User: The target is nitrogen regulation protein C from Alcaligenaceae, or possibly just one domain of it, and the binder is a nanobody. Here are the starting sequences.
Target: MKTNSFNKKQATEKHVKANKADEENKLTNKNRPFTMDLMTNREREIFLLIKKGLTSKECAIALDLSVRTVEVHRTNLIQKYNVKNIVELVFRINQEERIKNKHP
Starting nanobody: QVQLVESGGGLVQAGGSLRLSCAASRSSGFIYRMGWYRQAPGKQRELVADITSLERTNYADSVKGRFTIARDNAKNTAYLQMNSLKPEDTAVYYCNARVVGGEENELWGQGTQVTVSS

In silico complex, binder last:
């Protein structure tokens, strides 16, 4: 309980400002293509292993990273693509690849 | 059960080429790295080259520019193209695979003799 406590009185205007900034970020990200080109090299490495079904622990072993480092990169991917979780990102990336294959 | 099936090797004259292959049977785990080590008589086993499932490569300094490693992920097979071979490359070459999510973490082939005559 904390973020909403300051919003009560300010909610009319500052809540609109905060929500407007968030909406602008979401609108900017909504047209972002679901391709791996937007990933950093480390994000791409982790994402490709996740697509193959590896857990964060298995990714960490495969890449010689800590599990926490892998989880940080998973979170960065979620935020970059404005998705609910990594499973949604895998689904949307795969769906985008299917669409490209239908329109050669 | 996972096994590494090695092929290639043999006798070749200096300056010649050989191509080694290493195929893993279907595995209960995920092979994240495959490669070759070699051991000459009286020497310690040394890494020659390896390649990850993401196709990142690593080479011993002694073989850079002469050897090329590649991987076919669909077949779980790695290939080592050895060009400009030297007598110093004479050794037994062992395929190695590193695995996660299975019972075994590391697999070794039986070894393949490579002999380079002057």
């Amino acid at each position: 309980m904390k973020t909403n406590s300051f919003n009560k009185k300010q909610a009319t205007e500052k809540h609109v400002k905060a929500n407007k900034a968030d909406e602008e970020n979401k609108l900017t990200n909504k047209n972002r293509p679901f391709t791996m080109d937007l990933m950093t090299n480390r994000e791409r490495e982790i994402f490709l292993l996740i697509k193959k079904g590896l857990t964060s622990k298995e990714c960490a072993i495969a890449l010689d990273l800590s599990v926490r480092t892998v989880e940080v990169h998973r979170t960065n991917l979620i935020q970059k693509y404005n998705v609910k979780n990594i499973v949604e990102l895998v689904f949307r990336i795969n769906q985008e690849e299917r669409i490209k294959n239908k329109h050669p | 059960q996972v096994q590494l099936v090695e092929s290639g090797g043999g006798l070749v004259q200096a300056g010649g080429s050989l191509r080694l292959s290493c195929a893993a049977s279907r595995s209960s785990g995920f092979i994240y790295r495959m490669g070759w080590y070699r051991q000459a008589p009286g020497k310690q086993r040394e890494l020659v080259a390896d390649i990850t499932s993401l196709e990142r490569t690593n080479y011993a300094d002694s073989v850079k520019g002469r050897f090329t490693i590649a991987r076919d992920n669909a077949k779980n097979t790695a290939y080592l193209q050895m060009n400009s071979l030297k007598p110093e490359d004479t050794a037994v070459y062992y395929c190695n695979a590193r695995v996660v999510g299975g019972e075994e973490n590391e697999l070794w082939g039986q070894g393949t003799q490579v002999t380079v005559s002057s």
Where on the target does the nanobody sit?

Reply: Mostly on helices. The target's site is formed by R44, E45, L48, L49, K52, K57, E58, I61, A62 and L63, plus L54 in a loop. It is a greasy surface edged with charges. All structures and binding outcomes discussed here are computed predictions; none has been measured.

Numbering runs sequentially along each chain. In the nanobody's CDR1, F30 lies against target L49, K52 and L54, while Y32 covers I61 and A62. In CDR2, L54 rests on E45 and L48, and R56 forms a salt bridge with E45 despite sitting near the like-charged R42. In CDR3, V100 meets L54, E58 and I61. This nanobody is the first template.

User: Round 1 changes two CDR1 residues. Claim: the F30Y + Y32S variant is a better binder than the template. Agree or disagree?

Reply: Disagree; it is predicted to bind worse. F30 covers L49, K52 and L54, and Y32 covers I61 and A62, but the variant's model is too uncertain to show what replaces those contacts. Serine is small and polar, so lost cover over I61 and A62 is a plausible cause, though the pair doesn't separate the two mutations.

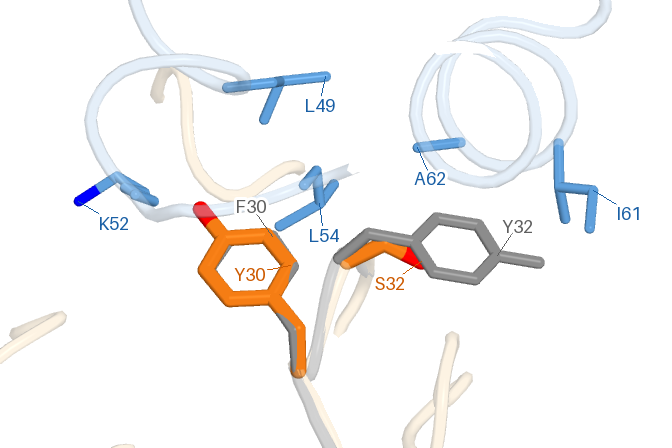
Close-up of F30Y + Y32S laid onto the earlier design's pose, with the old side chains gray, the new ones orange, and target residues L49, K52, L54, I61 and A62 blue. The close-ups each come from a single predicted structure, whose polar contacts are dashed; some don't hold up in repeat predictions, and the text doesn't count them.

User: Round 2 tries a larger aromatic in CDR1. Y32W: keep or toss, binding-wise?

Reply: Toss; predicted binding worsens. This is a single mutation, so the loss belongs to it. Y32 sits on I61 and A62, and the model gives no reliable placement for W32. Tryptophan is still aromatic but bulkier, so it may simply fit poorly here.

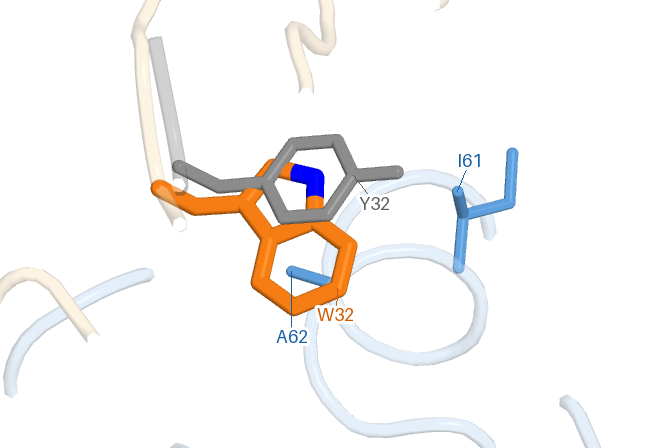
Close-up of Y32W beside target residues I61 and A62.

User: Round 3 combines Y32L in CDR1 with L54Q and R56K in CDR2. Does the variant retain, exceed or fall short of the template's binding?

Reply: It falls short, by prediction. The template has Y32 on I61 and A62, L54 on E45 and L48, and R56 paired with E45. None of the replacements has a dependable modelled position. Putting polar glutamine where leucine meets L48 could cost greasy contact, but three mutations together leave the blame unassigned.

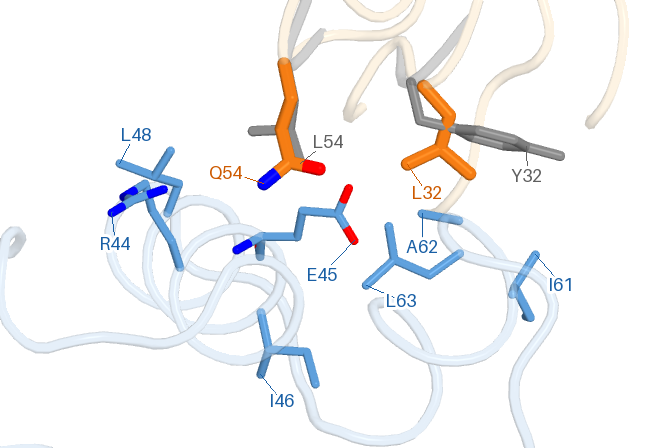
Close-up of Y32L and L54Q laid onto the earlier design's pose, near target residues E45, L48, I61 and A62.

User: Round 4 pairs F30W in CDR1 with S53R in CDR2. I need a binder at least as good as the template. Does F30W + S53R clear that bar?

Reply: No, it is predicted to fall short. F30 sits on L49, K52 and L54, whereas S53 only grazes L49. The variant's contacts can't be read with confidence. One possibility is that two larger side chains crowd the area around L49, but the round can't say which matters more.

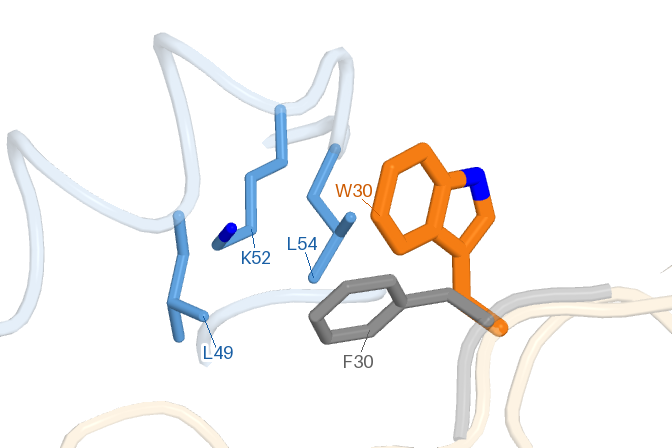
Close-up of F30W laid onto the earlier design's pose, with target residues L49, K52 and L54.

User: Round 5 is Y32M in CDR1 with S53K in CDR2. True or false: Y32M + S53K binds the target less tightly than the template does.

Reply: True, it is predicted to bind less tightly. Y32 contributes contact with I61 and A62, and S53 makes only slight contact with L49. The new interface is not resolved well enough to compare. Methionine is greasy but not aromatic, so greasiness alone may not replace tyrosine; the lysine could also contribute to the loss.

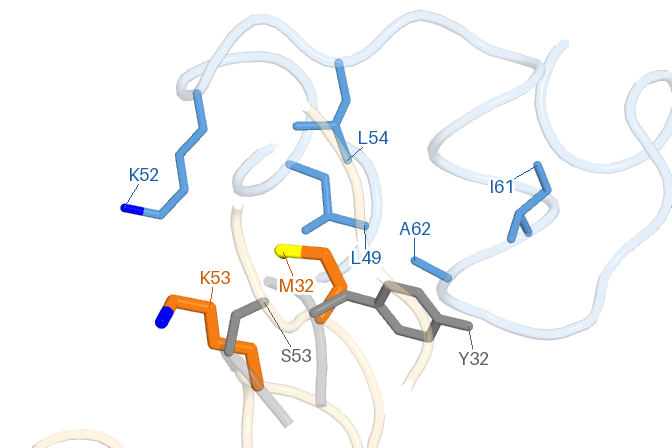
Close-up of Y32M + S53K near target residues L49, K52, L54, I61 and A62.

User: Round 6 returns to CDR1 with one mutation. Does Y32N reduce the binder's affinity for the target?

Reply: Yes, predicted affinity decreases. With only one mutation, the loss can be pinned on it. The tyrosine's contacts are I61 and A62, and N32 has no trustworthy modelled replacement for them. Asparagine is smaller and polar, a likely poor match for two greasy target residues.

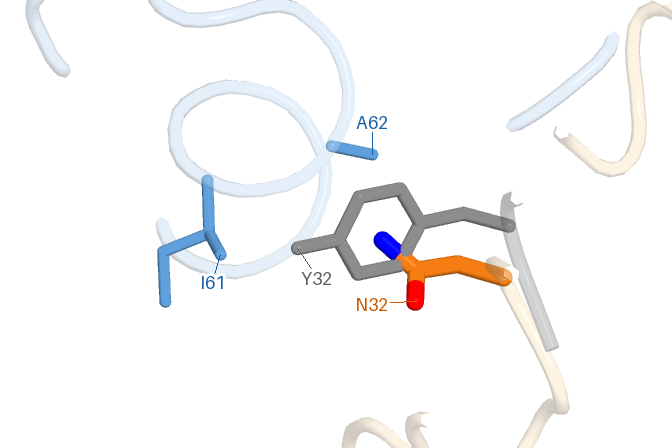
Close-up of Y32N beside target residues I61 and A62.

User: Round 7 joins F30L and Y32F in CDR1 with R56W in CDR2. Claim: this variant is a better binder than the template. Agree or disagree?

Reply: Disagree; the prediction is weaker binding. F30 starts on L49, K52 and L54, Y32 on I61 and A62, and R56 in its salt bridge with E45. The replacements' contacts remain unclear. Tryptophan has no charge to offer E45, which may hurt, but the two CDR1 mutations could matter as much.

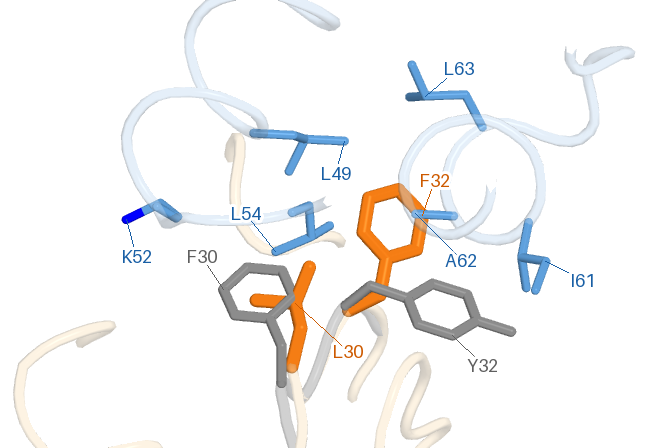
Close-up of F30L and Y32F laid onto the earlier design's pose, with target residues L49, K52, L54, I61 and A62.

User: Round 8 changes a single CDR2 residue. L54F: keep or toss?

Reply: Keep; predicted binding improves by a large margin. The nanobody's L54 touches E45 and L48. F54 keeps both and adds L49 and L63. The larger aromatic side chain probably covers more of the greasy surface, and no other mutation shares the credit. L54F is carried forward, so the template now has F54.

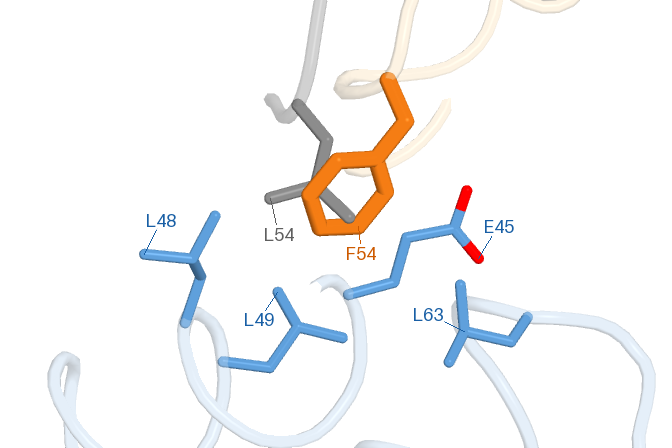
Close-up of L54F among target residues E45, L48, L49 and L63.

User: Round 9 moves to CDR3. Does E104P retain, exceed or fall short of the new template's binding?

Reply: It retains it; predicted binding is about equal. Neither E104 nor P104 holds a steady contact with the target, which fits the small effect. The template stays as it is, with E104.

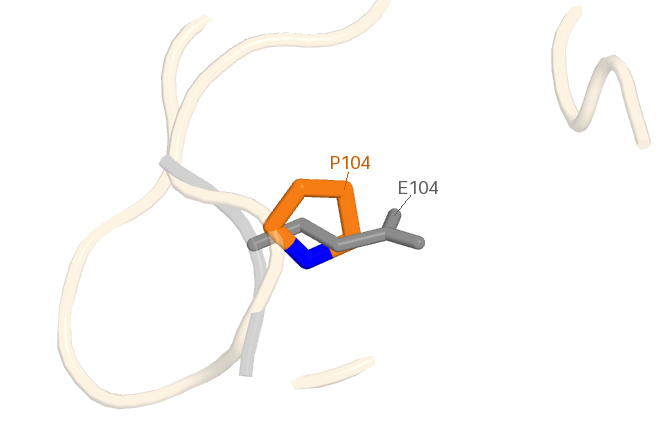
Close-up of E104P, where no target residue is close enough to be drawn.

User: Round 10 combines F30L in CDR1, F54Y in CDR2 and G101N in CDR3. Does it at least match the template?

Reply: No, it is predicted to fall far short. Before the change, F30 meets L49, K52 and L54; F54 meets E45, L48, L49 and L63; and G101 skims E58. Afterwards the contacts are too uncertain to interpret. Tyrosine's added hydroxyl may sit badly among the leucines, but the round doesn't isolate F54Y.

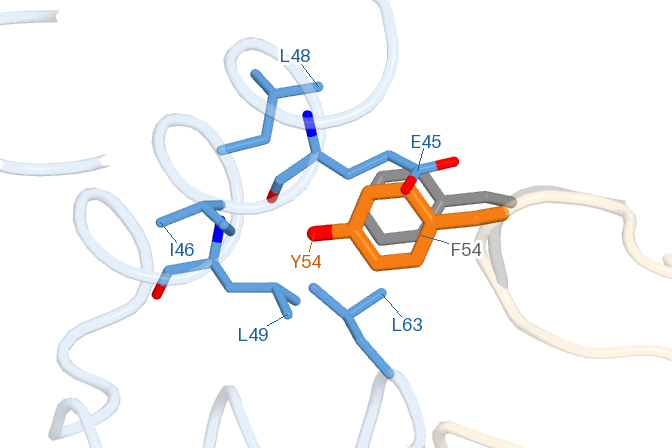
Close-up of F54Y laid onto the earlier design's pose, near target residues E45, L48, L49 and L63.

User: Round 11 is F30H + Y32H + F54Y, covering CDR1 and CDR2. True or false: it binds less tightly than the template.

Reply: True, and the predicted drop is large. The template's three aromatics cover L49, K52 and L54 from position 30, I61 and A62 from position 32, and E45, L48, L49 and L63 from position 54. No firm contacts can be assigned to their replacements. Histidine is more polar than phenylalanine, so it may suit the greasy surface less well, but the three effects are tangled.

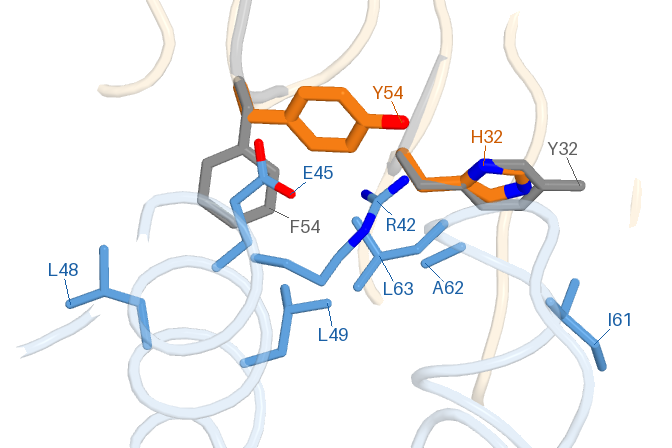
Close-up of Y32H and F54Y laid onto the earlier design's pose, with target residues E45, L48, L49, I61, A62 and L63.

User: Round 12 makes S28D in CDR1, R56K in CDR2 and G101K in CDR3. Does this reduce affinity for the target?

Reply: No, predicted affinity increases. Position 28 has no steady target contact before or after. K56 keeps the salt bridge with E45 and the nearness to R42, and K101, like G101, only brushes E58. The gains appear elsewhere in CDR3: G102's backbone hydrogen-bonds to E58, E103 forms a salt bridge with K57, and E104 now rests on I61. Those contacts plausibly explain the improvement, but not which mutation brings it. All three are carried into the template.

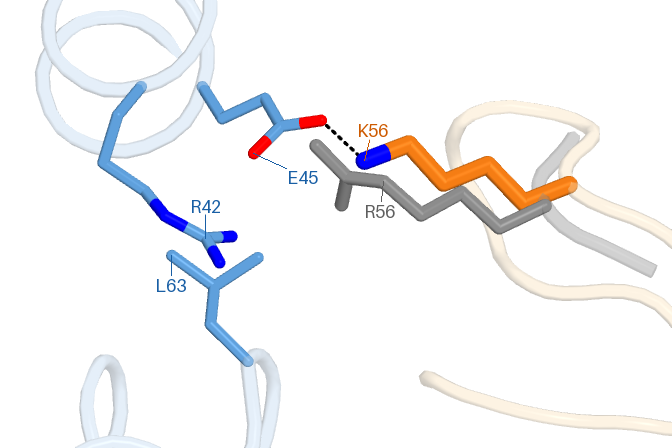
Close-up of R56K near target residues R42, E45 and L63.

User: Round 13 is Y32S + K56E + K101V, one mutation in each CDR. Claim: it binds better than the template. Agree or disagree?

Reply: Disagree; it is predicted to bind far worse. S32 keeps A62 but loses I61. E56 swaps a salt bridge with E45 for two negative charges side by side, a likely penalty. V101 still only grazes E58. Elsewhere, V100 gains A62, but E103 loses its salt bridge with K57. The mutations' separate shares are unknown.

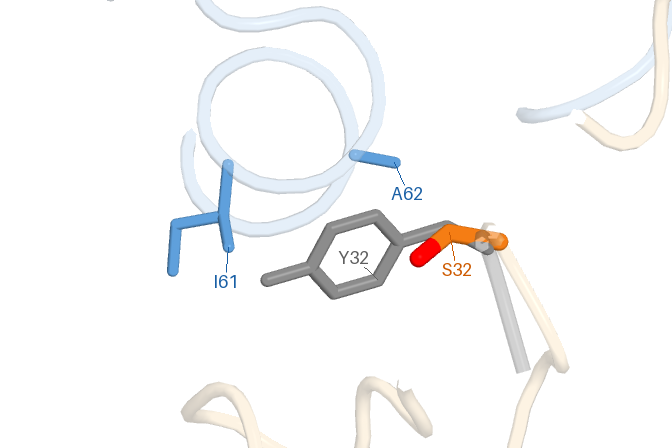
Close-up of Y32S beside target residues I61 and A62.

User: Round 14 tests CDR2 alone. K56R: keep or toss?

Reply: Either; predicted binding is about the same. Both side chains pair with E45 and sit near R42. They carry the same positive charge, which probably explains the tie. It also suggests that R56K contributes little to round 12's gain. The template keeps K56.

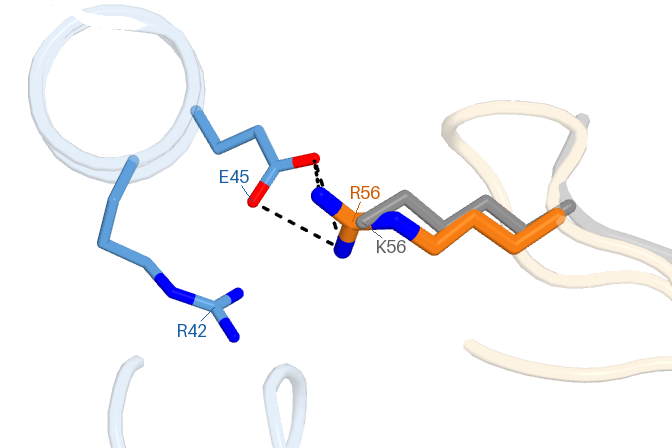
Close-up of K56R between target residues R42 and E45.

User: Round 15 combines Y32F in CDR1 with K101P and E103R in CDR3. Does it retain, exceed or fall short of the template's binding?

Reply: It falls far short, by prediction. Y32 covers I61 and A62, K101 lightly touches E58, and E103 pairs with K57. The variant's own contacts can't be trusted. Arginine at 103 would place positive charge where the template pairs with a lysine, a plausible problem, though the other two mutations may share the blame.

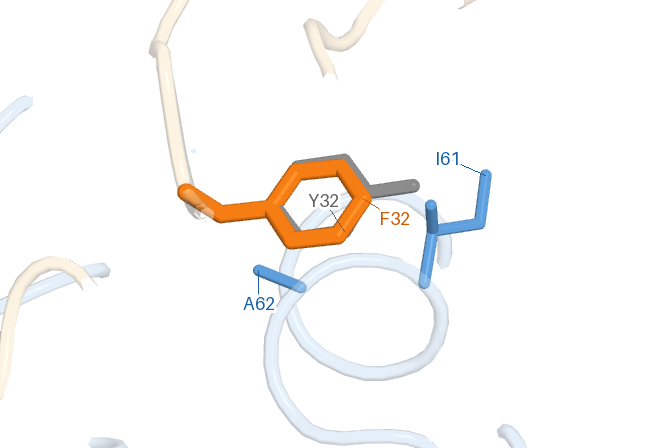
Close-up of Y32F laid onto the earlier design's pose, with target residues I61 and A62.

User: Round 16 is one CDR3 mutation, V100R. Does it clear the bar of matching the template?

Reply: No, it is predicted to fall far short, and the mutation stands alone. V100 sits against E58 and I61, while R100 has no reliable modelled contacts. Although arginine could attract E58, its long, charged side chain probably doesn't suit the space valine fills beside I61.

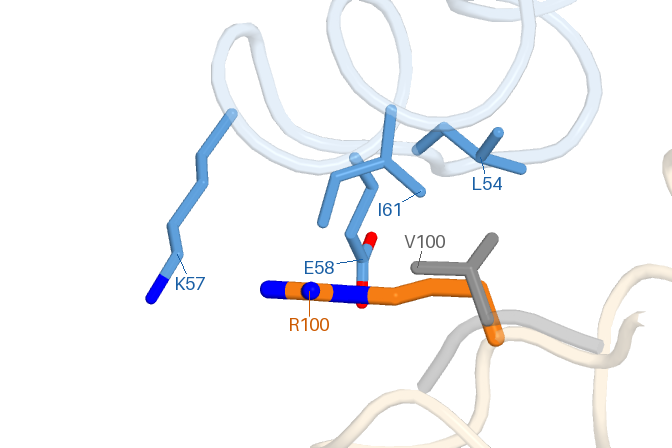
Close-up of V100R laid onto the earlier design's pose, near target residues L54, K57, E58 and I61.

User: Round 17 pairs F30Y in CDR1 with E104P in CDR3. True or false: it binds less tightly than the template.

Reply: False; it is predicted to bind more tightly. Y30 keeps L49, K52 and L54 but gives up the A62 contact F30 has in this template. P104 stays on I61, as E104 does. The listed contacts therefore don't explain the gain, and the pair doesn't reveal which mutation supplies it. Both are carried forward.

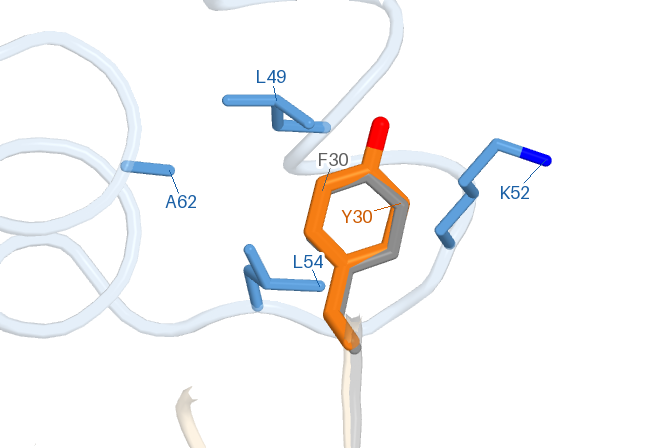
Close-up of F30Y near target residues L49, K52, L54 and A62.

User: Which design comes out on top, and what does this target want from a binder?

Reply: The round 17 variant is the overall best, predicted to bind far better than the starting nanobody. It carries S28D, F30Y, L54F, R56K, G101K and E104P.
Final nanobody: QVQLVESGGGLVQAGGSLRLSCAASRSDGYIYRMGWYRQAPGKQRELVADITSFEKTNYADSVKGRFTIARDNAKNTAYLQMNSLKPEDTAVYYCNARVVKGEPNELWGQGTQVTVSS

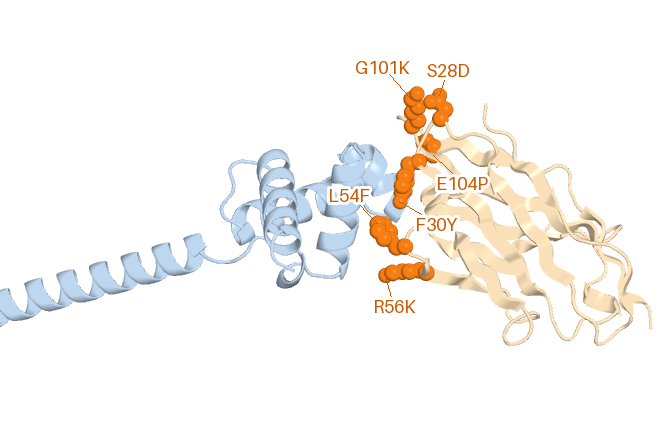
The whole final complex, with the target pale blue, the nanobody pale orange, and the side chains that differ from the start shown as orange spheres.

The predictions favor a greasy, mostly aromatic centre with matched charges around it. Position 54 has the clearest lesson: phenylalanine, reaching E45, L48, L49 and L63, greatly outperforms leucine. Tyrosine there appears only in poor combinations, so doubt about it remains.

Keep Y32 over I61 and A62. Tryptophan and asparagine each fail alone, and every other replacement tried sits in a losing combination. At position 30, an aromatic over L49, K52 and L54 looks sensible: phenylalanine serves well, and tyrosine appears in both a losing and a winning pair.

Position 56 wants a positive charge for E45, with lysine and arginine about equal. Avoid glutamate there, though its one trial includes other changes. In CDR3, keep V100 small and greasy beside E58 and I61, since arginine alone is very costly. Keep E103 negative for K57, a lesson from contacts and combined mutations rather than an isolated test. G102 helps through its backbone bond to E58, and position 104 accepts proline, which rests on I61 in the final model.